Mutating an antibody Fv against a helix-turn-helix protein

The target is a helix-turn-helix protein from the Bacteroidota/Chlorobiota group, possibly a single domain of it. The binder is an antibody Fv with heavy (HC) and light (LC) chains, each numbered sequentially.

Target sequence: MLFGNKLRGLREQNGLVLRKVAAVLDIDTATLSKIELGDRQAKREYLPILSELYGINLKELEKLWLTDKVYDIIEEEEQGLNVLKEAAIFYKKSQKVHQ

Starting Fv: VH: EVQLVQSGAEVKKPGSSVKVSCKASGGTFSKYAYSWVRQAPGQGLEWMGGINPDLDMINYAQKFQGRVTITADESTSTAYMELSSLRSEDTAVYYCARSRFLASPFDSWGQGTLVTVSS VL: NFMLTQPHSVSESPGKTVTISCTRSSGSIGSNLVYWYQQRPGSAPTTVIYRNTERPSGVPDRFSGSIDSSSNSASLTISGLKTEDEADYYCQSFDSSLSNYVFGGGTKLTVL

The site includes target Gln13, Asn14, Leu16, Lys20 and Val24, a helix end at Glu52 to Tyr54, and the following Gly55 to Asn57 loop. All structures and binding effects here are model predictions, so experiments might show something different.

The first design, HC A103G, removes a CDR-H3 methyl group that rests against target Tyr54. Upon this mutation, the complex is predicted to form far less readily. No reliable binding pose emerges; lost packing and a more flexible loop are both plausible causes.

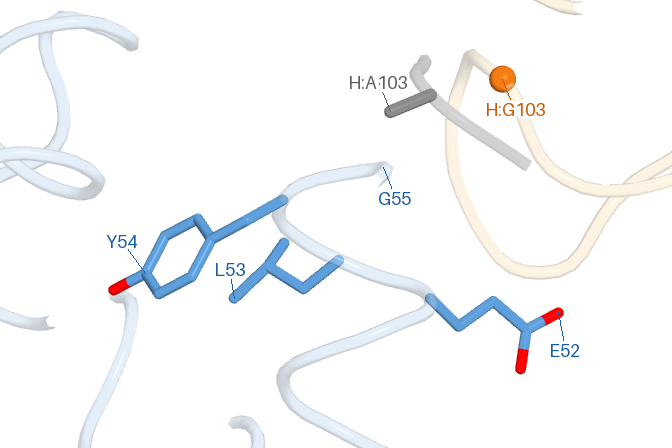
HC A103G beside target Glu52 to Gly55, with the old side chain gray, the new one orange and target residues blue. These views use one predicted model apiece and draw its polar contacts as dashes; the text goes by what most predictions agree on, which may be fewer bonds.

LC G30K/S96H changes two residues whose backbones hydrogen-bond to target Asn57 and Gln13, respectively. The pair is predicted to be affinity-reducing. Both bonds persist, and His96 adds bonds to the backbone of target Tyr54 and Gly55. However, LC Ser31, Asn32 and Ser99 lose their hydrogen bonds to the target, which may outweigh the gains.

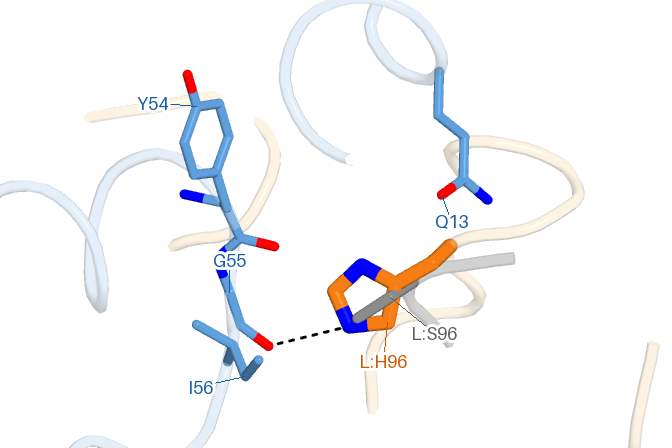
LC S96H with target Gln13, Tyr54, Gly55 and Ile56.

LC S97Y enlarges a CDR-L3 serine that only grazes target Gln13. The resulting binder is expected to grip about as firmly as the parent sequence. Tyrosine makes the same marginal contact, so its ring apparently finds little to bury against.

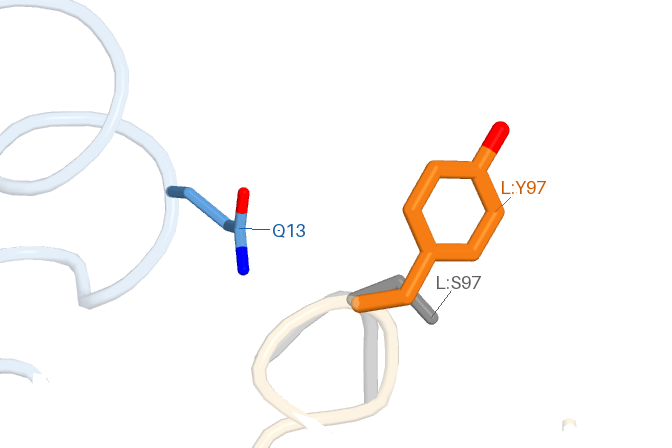
LC S97Y with target Gln13.

HC F101Y adds a hydroxyl to the CDR-H3 ring lying against target Val24, Glu52 and Leu53. Predicted binding is worse than that of the parent sequence. Tyrosine keeps those partners, so the contacts offer no explanation, though a polar group may be costly on this partly hydrophobic patch.

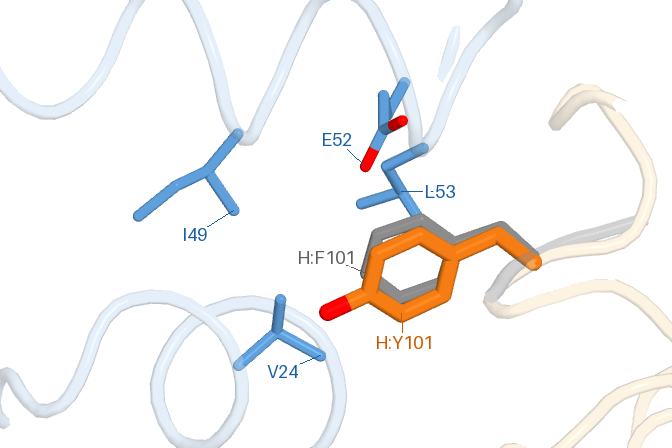
HC F101Y with target Val24, Ile49, Glu52 and Leu53.

LC S99T adds a methyl to a CDR-L3 serine that hydrogen-bonds to target Asn14. The modelled complex forms about as readily as before. That bond disappears, as does HC Ala103 packing against target Tyr54. New contacts, from HC Leu55 to target Leu16 and LC Ser96 to the target Gly55 backbone, may compensate.

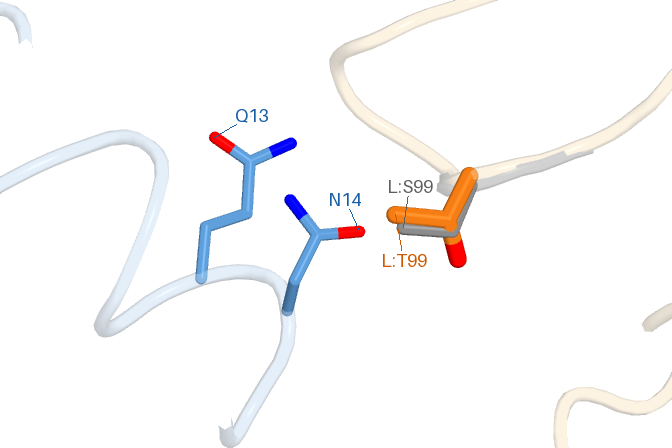
LC S99T with target Gln13 and Asn14.

HC P105D/LC N32K replaces a CDR-H3 proline with no persistent target contact and a CDR-L1 asparagine bonded to the backbone of target Gly55. Computed affinity falls sharply, and the Fv has no dependable placement. Losing either proline's rigidity or the asparagine's bond could be responsible, as could the new charges.

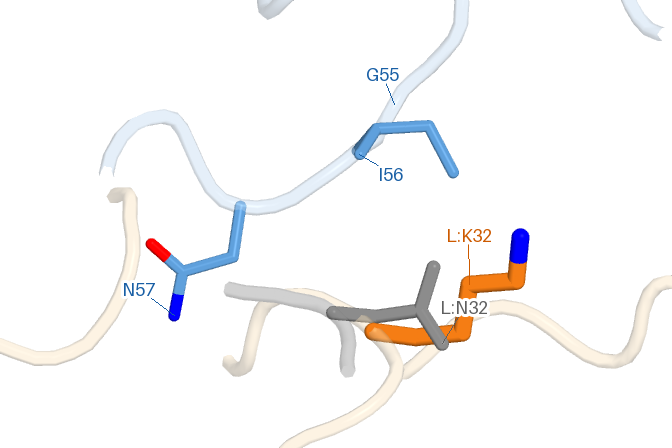
LC N32K, overlaid on the earlier design's pose, with target Gly55, Ile56 and Asn57.

HC S104F replaces a CDR-H3 serine that hydrogen-bonds to the backbone of target Glu52. This yields a binder predicted to hold the target far less firmly. Its pose is uncertain, but phenylalanine cannot make the serine's bond and is probably too bulky so near the target backbone.

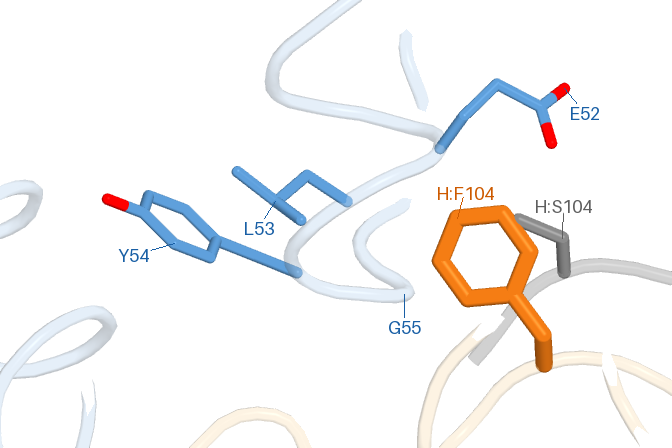
HC S104F with target Glu52 to Gly55.

HC A103L/S104R enlarges both the alanine against target Tyr54 and the serine bonded to target Glu52. Modelled binding is far worse than that of the parent sequence, with no convincing bound arrangement. Crowding is a likely reason, although the two mutations cannot be judged separately.

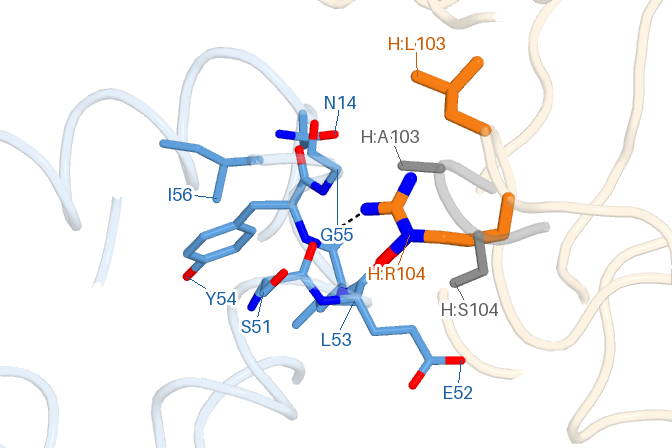
HC A103L/S104R with target Asn14 and Ser51 to Ile56.

HC M57Q changes a CDR-H2 methionine resting on target Asn14 and Leu16. With this mutation, the complex is predicted to form more readily. Glutamine retains the Leu16 contact and hydrogen-bonds to the Asn14 backbone, suggesting that an amide of similar reach suits this partly polar spot. HC Leu55 also gains packing against target Leu16, and LC Phe94 against target Gly55. This design becomes the parent sequence.

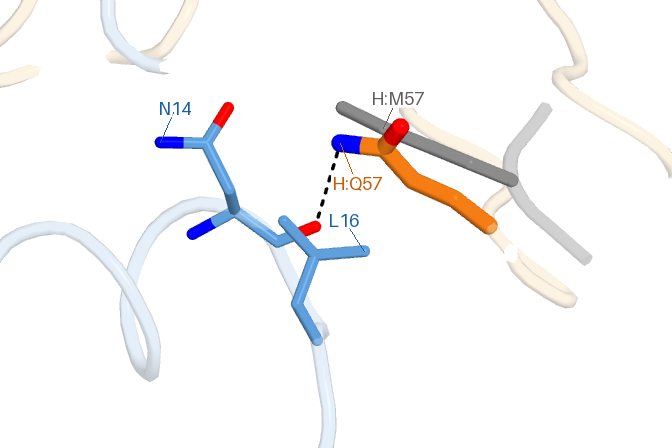
HC M57Q with target Asn14 and Leu16.

LC L98T shortens a CDR-L3 leucine that brushes target Gln13. The prediction is affinity-neutral, and the mutation is not kept. Threonine stays equally peripheral, and a new bond from the LC Ser97 backbone to target Gln13 brings no evident benefit.

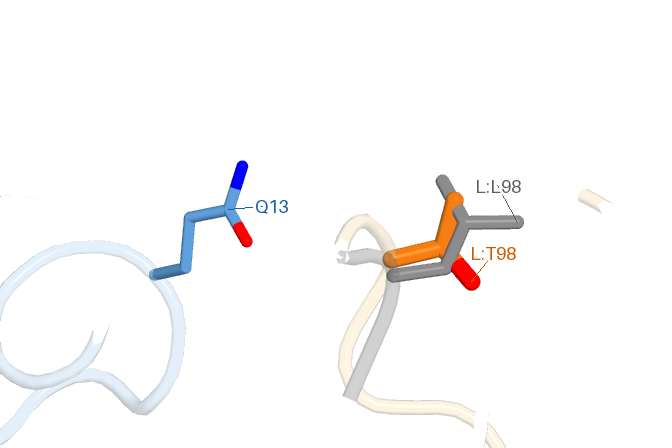
LC L98T with target Gln13.

HC F101Y/S104R alters the ring on target Val24, Glu52 and Leu53, along with a serine that only skims Glu52 in the current parent sequence. The expected grip is much weaker. Tyr101 loses Val24, while Arg104 lies against Glu52 without forming a salt bridge. Both may contribute, given the earlier results for tyrosine at 101 and bulk at 104.

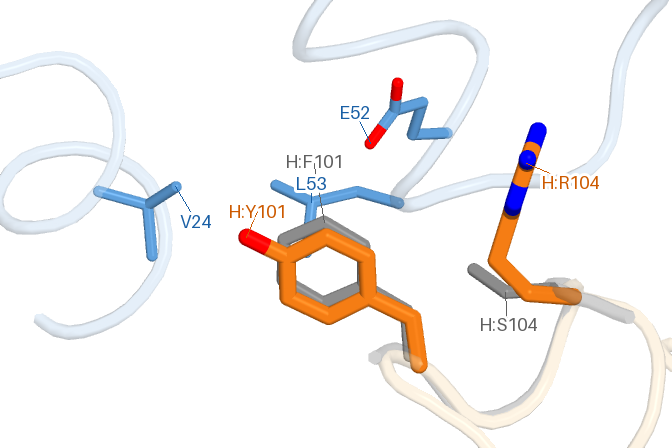
HC F101Y/S104R with target Val24, Glu52 and Leu53.

HC F101L swaps that same ring for a smaller, aliphatic side chain. Computed binding is far worse than that of the parent sequence. Leucine reaches target Glu52 and Leu53 but not Val24, and HC Ala103 comes away from target Tyr54. Hydrophobicity alone seems insufficient without the ring's size and shape.

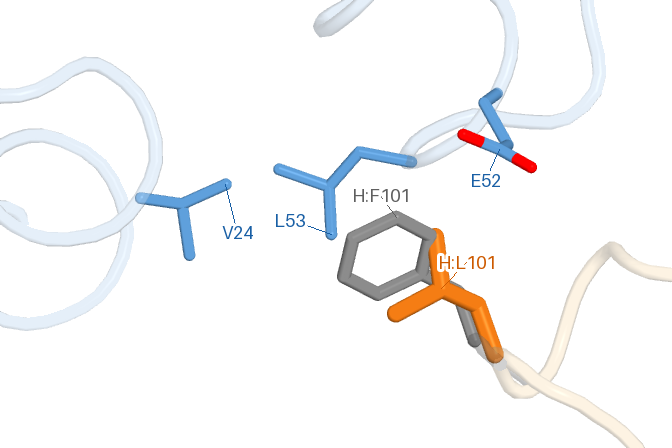
HC F101L with target Val24, Glu52 and Leu53.

LC S31R changes a CDR-L1 serine paired backbone to backbone with target Asn57. The complex is predicted to form about as readily as the parent's. Arginine preserves the hydrogen bond, which presumably depends little on the side chain.

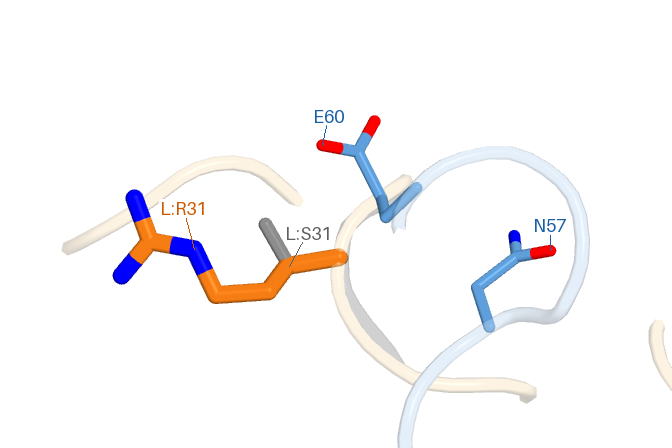
LC S31R with target Asn57 and Glu60.

LC L33Y/S99T replaces a CDR-L1 leucine lying against target Asn57 and a serine now in only slight contact with target Gln13 and Asn14. The pair is predicted to be affinity-enhancing. Tyr33 keeps the Asn57 packing and adds a hydrogen bond to the backbone of target Leu58, while Thr99 settles against Asn14. S99T alone is neutral in the starting Fv, which hints at a role for the tyrosine, but L33Y is not tested separately. Both mutations join the parent sequence.

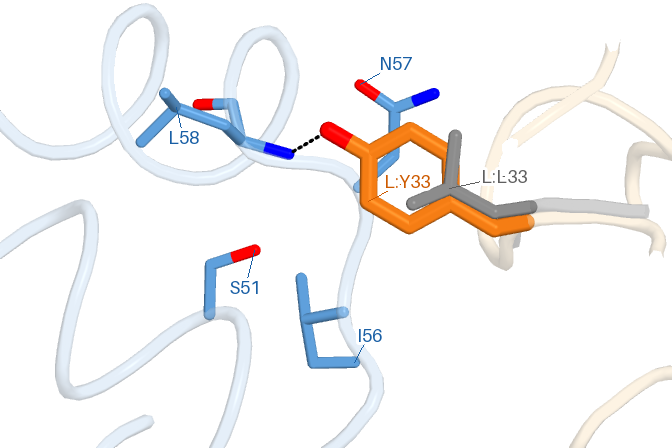
LC L33Y with target Ser51, Ile56, Asn57 and Leu58.

LC S96T modifies a CDR-L3 serine loosely surrounded by target Leu10, Gln13 and Tyr54 to Ile56. It yields a binder expected to grip about as firmly as the parent sequence. Threonine meets Ile56 and bonds through its backbone to Gln13, as does LC Ser97, but these additions seem to be worth little.

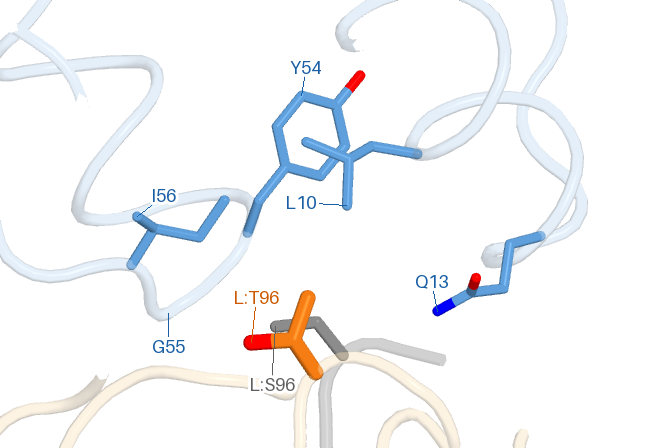
LC S96T with target Leu10, Gln13 and Tyr54 to Ile56.

HC F101Y/LC S31Y changes the ring on target Val24, Glu52 and Leu53 and the serine paired with target Asn57. Predicted binding is on par with that of the parent sequence. HC Tyr101 loses Val24, whereas LC Tyr31 keeps the backbone bond, hydrogen-bonds to target Lys6 and lies against Ile56 and Glu60. A gain may be offsetting a loss, though S31Y is not tested alone. Neither is kept.

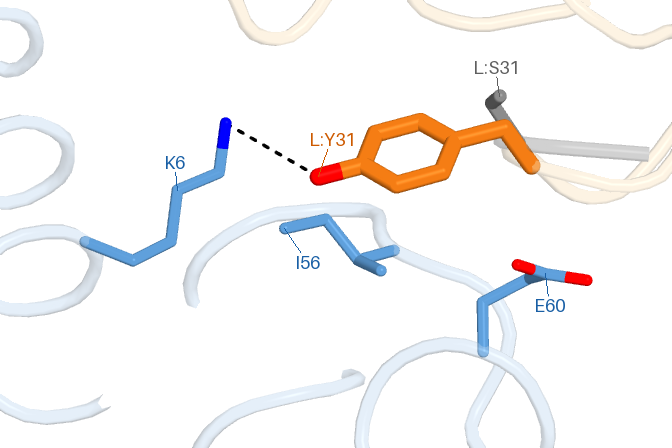
LC S31Y with target Lys6, Ile56 and Glu60.

LC Y101L replaces a CDR-L3 tyrosine that has no lasting contact with the target. The modelled complex forms about as readily as before. Leucine likewise stays clear of the target, and a new salt bridge between HC Arg100 and target Glu52 gives no apparent advantage.

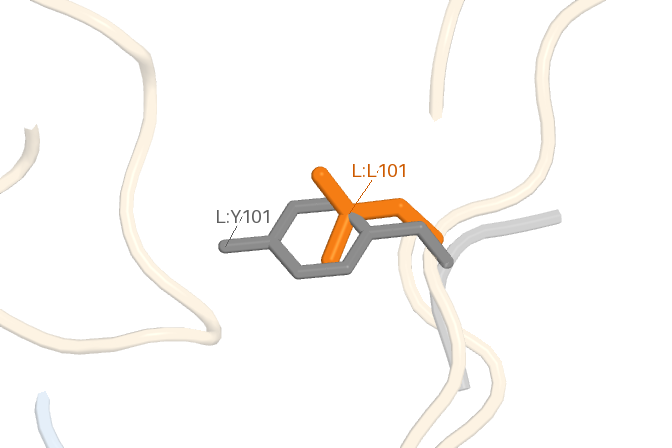
LC Y101L, with no target residue near enough to draw.

The best design overall carries HC M57Q and LC L33Y/S99T. It is predicted to bind far better than the starting Fv, and its interface is modelled with confidence.

Final Fv: VH: EVQLVQSGAEVKKPGSSVKVSCKASGGTFSKYAYSWVRQAPGQGLEWMGGINPDLDQINYAQKFQGRVTITADESTSTAYMELSSLRSEDTAVYYCARSRFLASPFDSWGQGTLVTVSS VL: NFMLTQPHSVSESPGKTVTISCTRSSGSIGSNYVYWYQQRPGSAPTTVIYRNTERPSGVPDRFSGSIDSSSNSASLTISGLKTEDEADYYCQSFDSSLTNYVFGGGTKLTVL

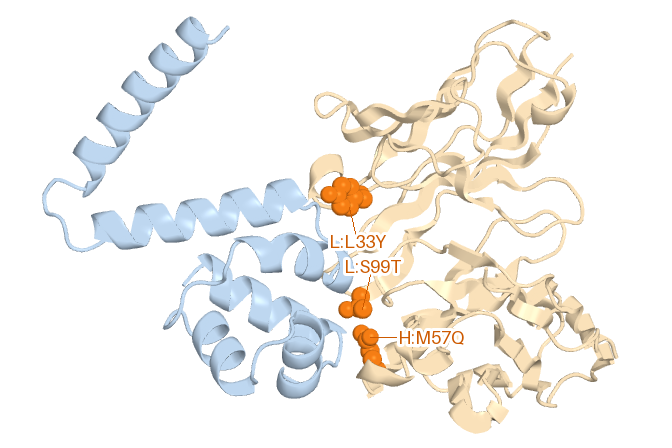
The whole final complex, with the target pale blue, the binder pale orange and the side chains that differ from the start as orange spheres.

The predictions favor a closely fitted CDR-H3: phenylalanine at HC 101 across target Val24, Glu52 and Leu53, alanine at HC 103 against Tyr54, and serine at HC 104 bonded to the Glu52 backbone. Around it, they favor side chains that both pack and hydrogen-bond to the target backbone, namely HC Gln57 at target Asn14 and Leu16, and LC Tyr33 at target Asn57 and Leu58, the latter together with LC Thr99. The best design also retains the bonds from LC Gly30, Ser31 and Asn32 to the target's Gly55 to Asn57 loop, and those from HC Asp54 and Asp56 to target Lys20, although no mutation tests these aspartates.

LC 31, 97, 98 and 101 tolerate the substitutions tried without a clear predicted gain. The changes to avoid are leucine or an uncompensated tyrosine at HC 101, glycine at HC 103, added bulk in the HC 103 to 104 segment, and combinations that disturb the CDR-L1 hydrogen bonds to the target loop.